Design review of an antibody Fv against a HicA family toxin

The starting design is a 225-residue antibody Fv, modelled against a helix and neighbouring loops of a bacterial HicA family toxin from a type II toxin-antitoxin system. All structures and outcomes described here are computed predictions rather than measurements, and real binding may differ.

Target: MTAGYLRNVAFRDALALAAAFGFKVDRIEGSHHILKHEDVAEFLNMQDVRGEAKPYQLRQFLRLVKRYDLRLRDKS

Starting design: VH: QITLKESGPTLVKPTQTLTLTCTFSGFSLSTEKVIVSWIRQPPGKALEWLASIVSKRRKHYNPSLKSRLTVTKDTSKNQVVLTMTNMDPVDTATYYCAREDKLNLIYWGQGTLVTVSS VL: DIQMTQSPSSLSTSVGDRVTITCRASQDIDDDLAWYQQKPGKAPKLLIYDASNLQSGVASRFSGSGSGTDFTFTISSLQPEDVATYFCQQTYGPSITFGQGTKLEIK

A model of the two together, with the target as the first chain:
């Protein structure tokens, strides 16, 4: 059910959303952007697949947001 | 091999504060950011989550017990510490610490039975 | 908090029988559900994660299914060593909640 809602998300929008929750690029390996968050144990992988994000990786991102109760970053 | 061990008193009196320590082996809290949780189980009853900690600023407490609980992390000693104030006989339980791996509670300590009685 | 309601509270059956235990969440938790086995005097052991994935080293007679609010745990053919208490846990939110457990015994 929920997996279908994550199709056709632009990669740049996925990165922007992750950044809004406080994830930062740790490194880039090919098409893989490895992100970290200072309050999150896991690294988040976002892959650029012809300009789109992979649904599985978006699901993992949303799971981290829920599990860690992450909030949108305040203005710095 | 990752292991966790709970330590602290096994007998406390009503109104006293319980302090339990979870000591980790097989990984370092100073180099790895992990979720550590405290969970208790009264004899023959359900598991009850108490608290979780990732960092000083990222802690979560069971809302029904929040006013009685404090969880802290001491990375230099590779330990996580739980304090629970105003102990009562209903708090008699086995207390576990556990560490998540990929958001699942995979590594558990052996547990320590804490009895609260006069 | 997300409440987990587990059924039945106890079950007595024969070796070789199929065992079914259910867990219901008070809200949609996607597939963010785990099943644990706990033997007397021991810490819980993870059997199933993400509703249906078998944890490494766990016997294939154990399985899980479901999503949303209704979840099922199955032992396809009960073995003597499966005598234990089984419980579910939601892994959806930052608060952790467990089902009350199902005590499994052999007749």
């Amino acid at each position: 059910m929920t997996a279908g809602y994550l199709r056709n998300v632009a990669f740049r929008d996925a990165l922007a959303l992750a950044a809004a929750f406080g994830f930062k690029v740790d490194r880039i390996e090919g098409s893989h952007h490895i992100l970290k968050h200072e309050d999150v144990a896991e690294f988040l992988n976002m892959q650029d697949v012809r300009g789109e994000a992979k649904p599985y990786q978006l699901r993992q991102f949303l799971r981290l947001v829920k599990r860690y109760d992450l909030r949108l970053r305040d203005k710095s | 091999q990752i292991t966790l061990k709970e330590s602290g008193p096994t007998l406390v009196k009503p109104t006293q504060t319980l302090t339990l320590t979870c000591t980790f082996s097989g990984f370092s809290l100073s180099t790895e950011k992990v979720i550590v949780s405290w969970i208790r189980q009264p004899p023959g009853k359900a598991l009850e989550w108490l608290a979780s900690i990732v960092s000083k600023r990222r802690k979560h407490y069971n809302p029904s017990l929040k006013s009685r609980l404090t969880v802290t992390k001491d990375t230099s000693k590779n330990q996580v510490v739980l304090t629970m104030t105003n102990m009562d006989p209903v708090d008699t339980a086995t207390y576990y610490c556990a560490r998540e791996d990929k958001l699942n509670l995979i590594y558990w300590g052996q547990g320590t039975l804490v009895t609260v009685s006069s | 908090d997300i409440q987990m309601t587990q059924s039945p509270s106890s079950l007595s059956t024969s070796v070789g029988d199929r065992v079914t235990i259910t867990c219901r969440a008070s809200q949609d938790i996607d597939d963010d559900l785990a099943w644990y086995q706990q033997k007397p005097g021991k810490a819980p052991k993870l059997l199933i994660y993400d509703a249906s994935n078998l944890q490494s080293g766990v016997a294939s007679r154990f399985s899980g299914s479901g999503s949303g609010t209704d979840f099922t745990f199955t032992i396809s053919s009960l073995q003597p060593e499966d005598v234990a208490t089984y419980f579910c846990q939601q892994t959806y939110g930052p608060s952790i909640t467990f089902g009350q457990g199902t005590k499994l015994e052999i007749k």

Numbering runs sequentially along each chain and follows no antibody scheme. Binder residues are marked VH or VL, and all others belong to the target.

The target loop carrying E38 and D39 is acidic and faces VH K33, S55, R57 and R58. The helix carrying R63, K66 and R67 is basic and forms salt bridges with VL D30, D31, D32 and D50 and with VH E100. Target Y68 lies against the nonpolar side chains of VH I35, V54 and L103. Each design is compared with the parent sequence, meaning the best one so far, which is initially the starting design.

The first substitution is VH K33Y, in CDR-H1. The lysine lies along target residues E38 to A41 and hydrogen bonds to the E38 backbone. With VH K33Y in place, predicted binding is much weaker than for the parent sequence. The variant has no reliable placement on the target. A rigid ring may be unable to follow the loop as a slender, flexible side chain can.

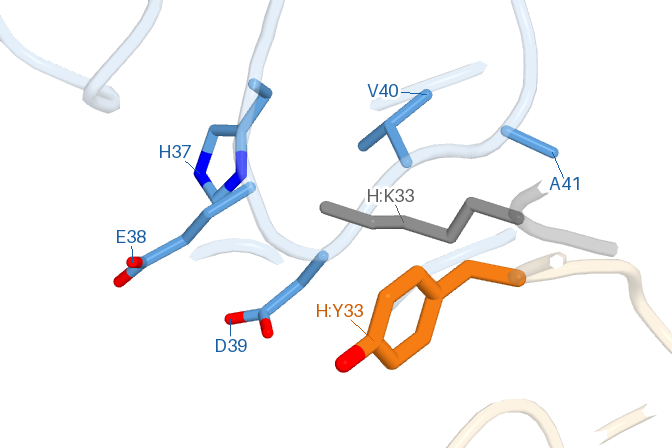
VH K33Y beside target H37 to A41, with the old side chain in gray, the new one in orange and target residues in blue. Each close-up shows one of several predicted models, with close polar atoms joined by dashes; the text goes by what most predictions agree on, which may be fewer bonds.

VH V34L changes the adjacent valine, which only grazes target A41. Under this variant, interaction with the target is expected to be disfavoured. Its binding geometry is uncertain, and so slight a contact does not explain the loss. Moving the side-chain branch away from the backbone might alter how CDR-H1 is supported.

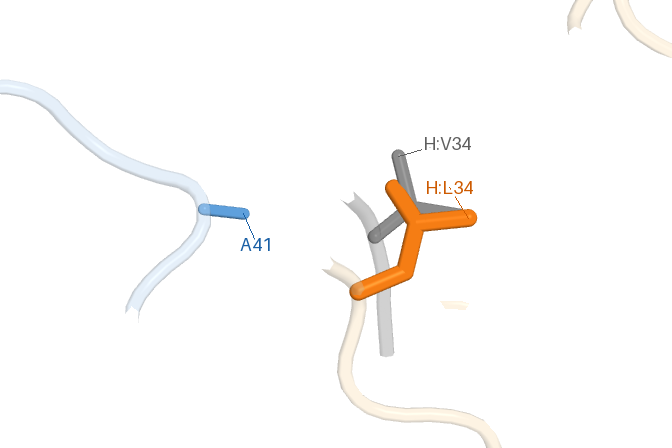
VH V34L with target A41.

VH L103E puts an acid in CDR-H3, where the leucine rests against target R63, L64, R67 and Y68. The predicted outcome for engagement of the target is a large loss. No dependable complex emerges. Despite the two nearby arginines, this site probably calls for a nonpolar group, since arginine stems, leucine and tyrosine all offer hydrocarbon surface.

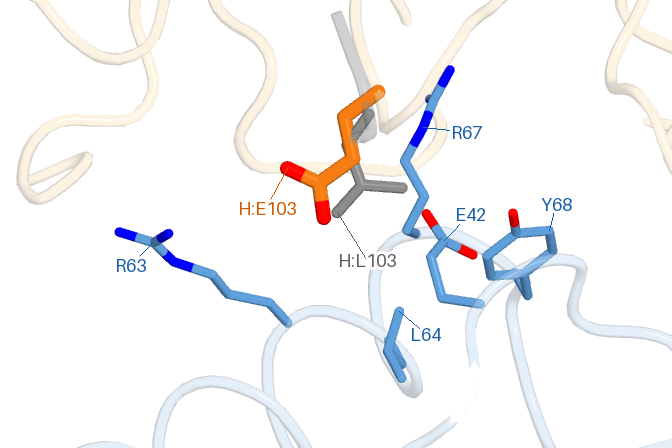
VH L103E among target E42, R63, L64, R67 and Y68.

VH L103W replaces the same helix-facing leucine with a large aromatic residue. According to the prediction, this makes the binder far worse at holding the target. Again the Fv cannot be positioned with confidence. Taken with the glutamate result, this suggests that the site is selective for size and shape as well as nonpolar character.

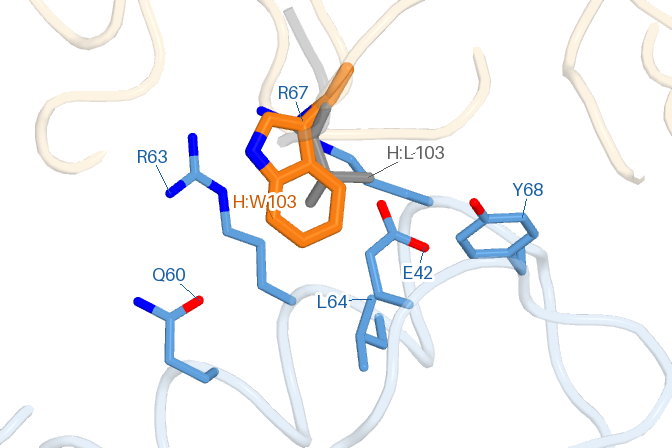
VH L103W among target E42, Q60, R63, L64, R67 and Y68.

VH K102D reverses the charge of a CDR-H3 lysine that brushes target E42. The variant is predicted to lose much of its affinity. Its contacts cannot be read reliably. Repulsion from E42 or a changed CDR-H3 conformation could be responsible, so a marginal contact need not mark a freely replaceable residue.

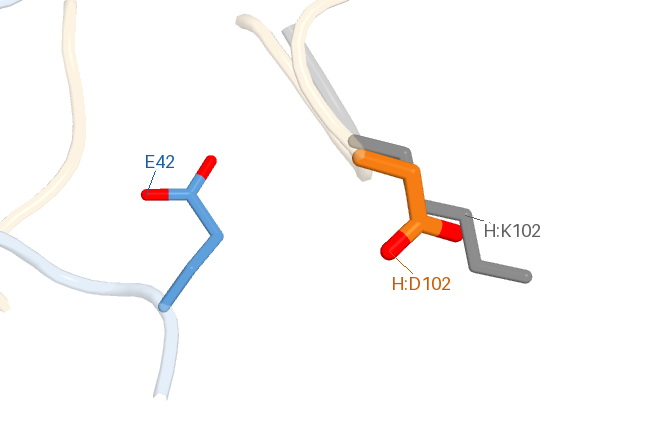
VH K102D with target E42.

VL P94Q replaces a CDR-L3 proline that sits against target D69. With the glutamine in place, modelled binding is far weaker than for the parent sequence. The prediction settles on no clear arrangement. Proline restricts the backbone, and that restraint may help shape the loop for the end of the target helix.

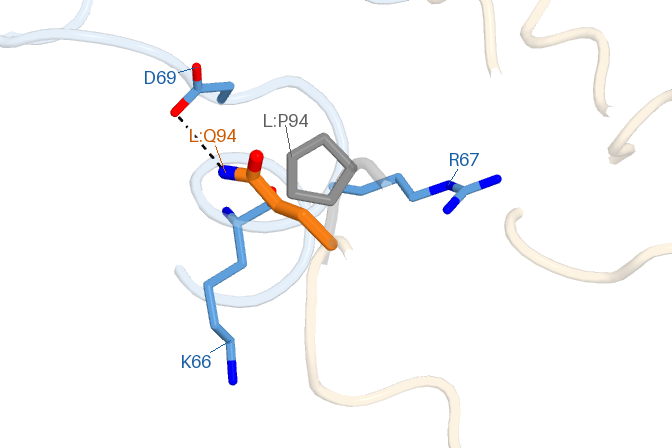
VL P94Q near target K66, R67 and D69.

VL Y92D exchanges a CDR-L3 tyrosine lying against target K66 for an aspartate. Under this variant, the computed interaction is strongly disfavoured. There is no trustworthy pose to inspect. The ring plausibly gives the lysine a broad surface that a short acid cannot replace, even with a complementary charge.

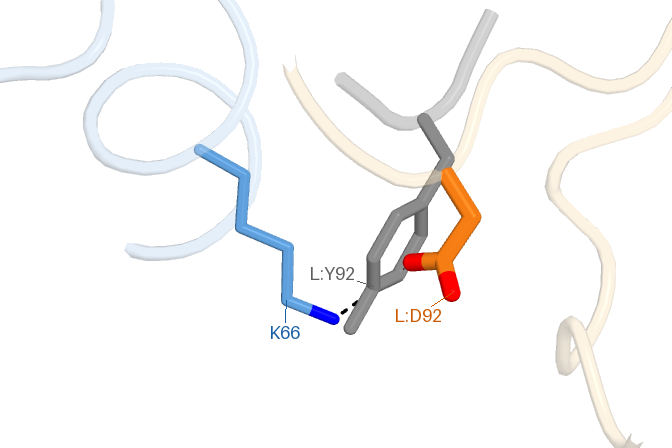
VL Y92D with target K66.

VH S55R alters a CDR-H2 serine that hydrogen bonds to target D39. The expected outcome for engagement is essentially no change, and the serine stays. The arginine contacts both E38 and D39 and forms salt bridges with them, but VH K33 loses its contact with D39 and VH R57 its bridge to that residue. The basic side chains appear to compete for the same acids.

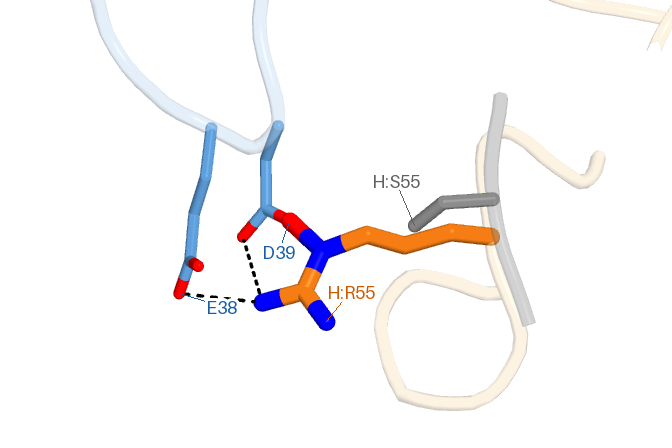
VH S55R beside target E38 and D39.

VH V54Y enlarges the CDR-H2 valine that touches target Y68. According to the prediction, the substitution leaves the binder much less able to hold the target. No convincing bound structure results, and crowding around Y68 is a reasonable guess at the cause. The starting design is still the parent sequence.

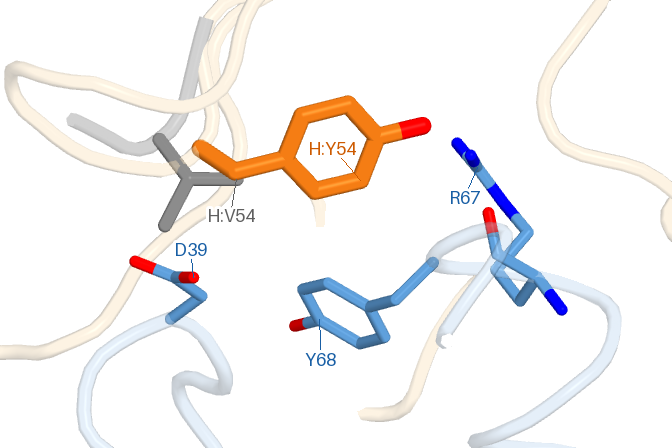
VH V54Y laid onto the earlier design's pose, with target D39, R67 and Y68.

VL T91S removes a methyl group from a CDR-L3 threonine in marginal contact with target R67. The variant gains predicted affinity and becomes the parent sequence. The serine itself only skims R63 and R67. Around it, VL D32 now packs against target R63, and VH L103 picks up target E42 while losing L64. The smaller side chain may let neighbouring loops settle more comfortably on the target.

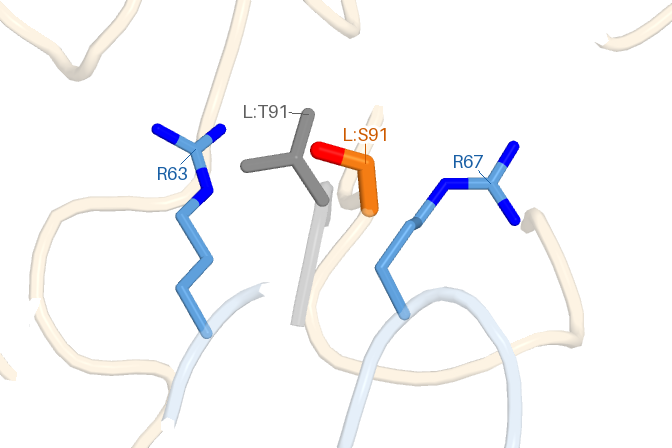
VL T91S near target R63 and R67.

VL Y92D is now made alongside VL S91, again removing the ring that lies against target K66. With the aspartate in place, predicted binding is weaker than for the parent sequence. This time the contacts are readable: the aspartate forms a salt bridge with K66, VL D31 gains bridges to target R59 and R63, and VH L103 recovers target L64. However, VH K33 loses a hydrogen bond to the target H37 backbone, and VH H60 parts from target D69. The added charge pairs apparently fail to repay these losses and that of the ring.

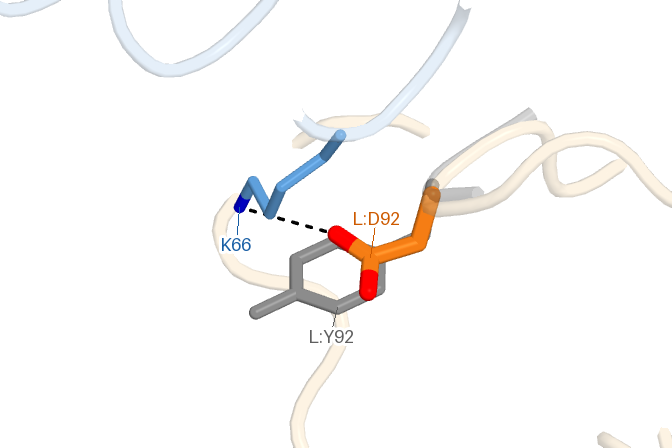
VL Y92D shown beside target K66.

VH R57V removes a CDR-H2 arginine that leans on target E38 and forms salt bridges with E38 and D39. Under this variant, interaction with the target is expected to be largely unaffected, and the arginine is retained. The valine scarcely reaches D39. The bridges may be worth little here, perhaps because water competes for them and VH R58 already pairs with the acidic loop.

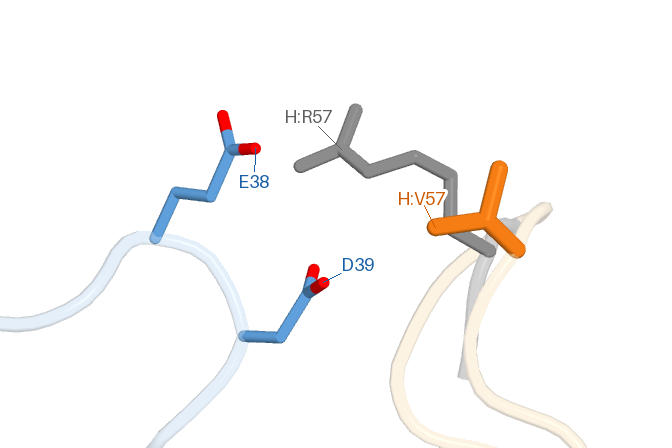
VH R57V beside target E38 and D39.

VH I35L reshapes a CDR-H1 side chain that rests on target Y68. The computed outcome for engagement is an improvement, and the substitution joins VL T91S in the parent sequence. The leucine keeps the Y68 contact. VH V54 now reaches target A41, VL P94 makes a backbone hydrogen bond to target R67, and VL I96 meets the same arginine, while VH R57 no longer packs against target E38. Leucine and isoleucine are the same size, so the benefit probably comes from a shape that lets both chains seat more closely.

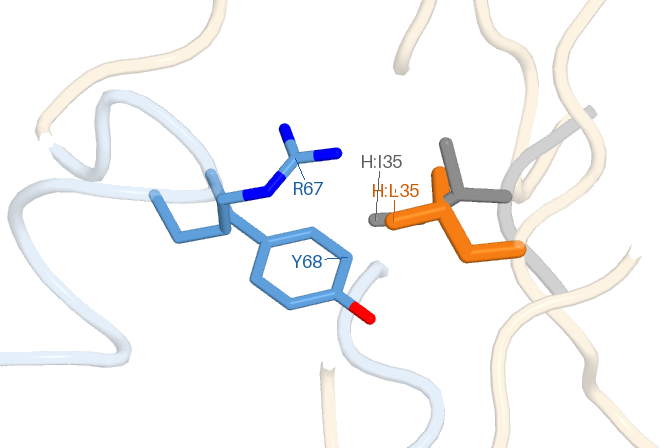
VH I35L near target R67 and Y68.

VL P94H replaces the proline that touches target D69 and now also bonds through its backbone to R67. According to the prediction, the histidine makes the binder worse at holding the target. Both contacts survive, while VH V54 loses target A41 and VH R57 gains packing against target D39. The local contacts do not explain the decline, but the histidine and glutamine results both fit a role for proline in shaping the loop.

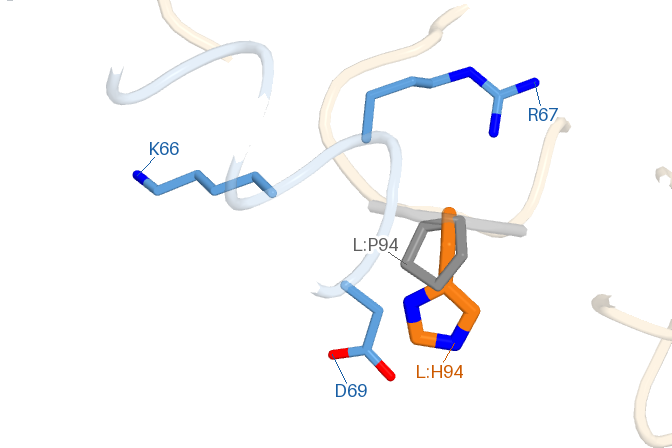
VL P94H near target K66, R67 and D69.

VL I96V shortens the CDR-L3 isoleucine that sits against target R67. The variant roughly keeps its predicted affinity and is not carried forward. The valine makes only glancing contact with R67, which suggests that this piece of packing contributes little on its own.

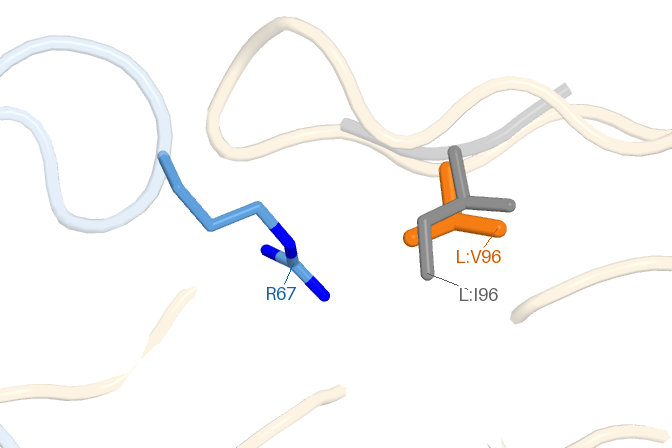
VL I96V with target R67.

VH V34I adds a carbon to the valine at the edge of target A41. With the isoleucine in place, modelled binding is about the same as for the parent sequence, which stays unchanged. Contact with A41 remains faint. Isoleucine shares valine's branching next to the backbone, which may explain why it is tolerated where leucine is not, although the two are tested in different parent sequences.

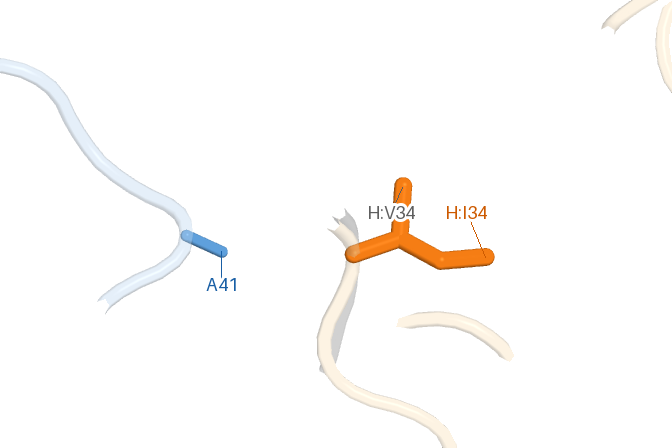
VH V34I with target A41.

VH K33M replaces a lysine that by now hydrogen bonds to the backbone of target H37, E38 and V40 and lies against E38, V40 and A41. Under this variant, the predicted interaction is essentially unaffected, and the lysine is kept. Methionine gives up the hydrogen bonds but runs along the loop from E38 to A41. Set beside the tyrosine result, this suggests that a long, flexible shape matters more here than charge.

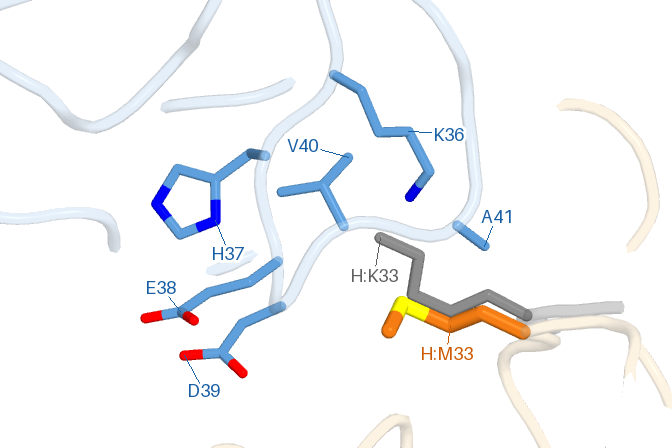
VH K33M beside target K36 to A41.

VL D28L changes a CDR-L1 aspartate with no persistent target contact. The predicted outcome for engagement is no appreciable change, and the substitution is not adopted. The leucine finds no lasting contact either, as expected for a position outside the working interface.

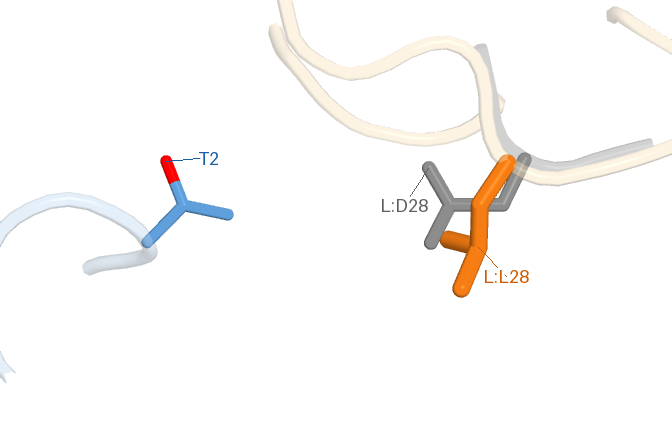
VL D28L with target T2.

The best design overall carries VH I35L and VL T91S. It is predicted to bind far better than the starting design, with moderate confidence in the modelled interface. In that complex, VL S91 hydrogen bonds to target R63, and VH L103 contacts target E42, R63, L64 and R67, with a backbone hydrogen bond to E42.

Final design: VH: QITLKESGPTLVKPTQTLTLTCTFSGFSLSTEKVLVSWIRQPPGKALEWLASIVSKRRKHYNPSLKSRLTVTKDTSKNQVVLTMTNMDPVDTATYYCAREDKLNLIYWGQGTLVTVSS VL: DIQMTQSPSSLSTSVGDRVTITCRASQDIDDDLAWYQQKPGKAPKLLIYDASNLQSGVASRFSGSGSGTDFTFTISSLQPEDVATYFCQQSYGPSITFGQGTKLEIK

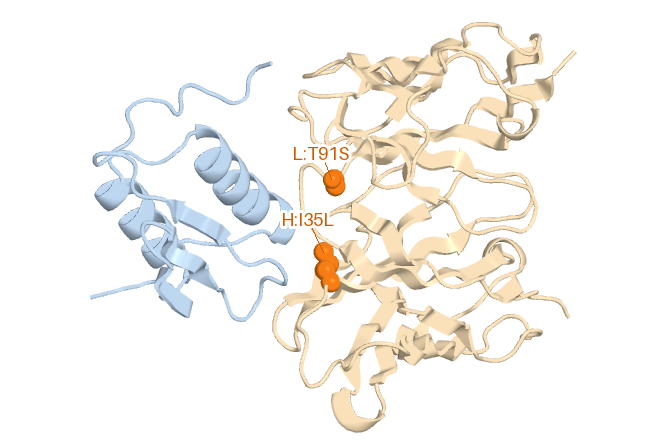
The whole final complex, with the target in pale blue, the binder in pale orange and the side chains from VH I35L and VL T91S as orange spheres.

For this target, the predictions favour a closely fitted nonpolar centre with complementary charges on either side. At the centre, they favour leucine at VH 35 and valine at VH 54 against target Y68, and leucine at VH 103 against the helix. CDR-L3 does best with a small serine at VL 91, tyrosine at VL 92 against target K66, and proline at VL 94 beside target R67 and D69. The acidic loop suits a long, flexible lysine or methionine at VH 33, with valine or isoleucine at VH 34, while lysine is preferred to aspartate at VH 102 near target E42.

The best model also pairs VL D30, D32 and D50 and VH E100 with the basic helix, and VH R58 with target D39, although no substitution tests these positions. VH 55, VH 57, VL 28 and VL 96 each tolerate the one alternative tried. The predictions argue against large aromatic residues at VH 33, 54 and 103, acids at VH 102, VH 103 and VL 92, and replacing VL P94. Small adjustments of side-chain shape fare better in these models than additional salt bridges.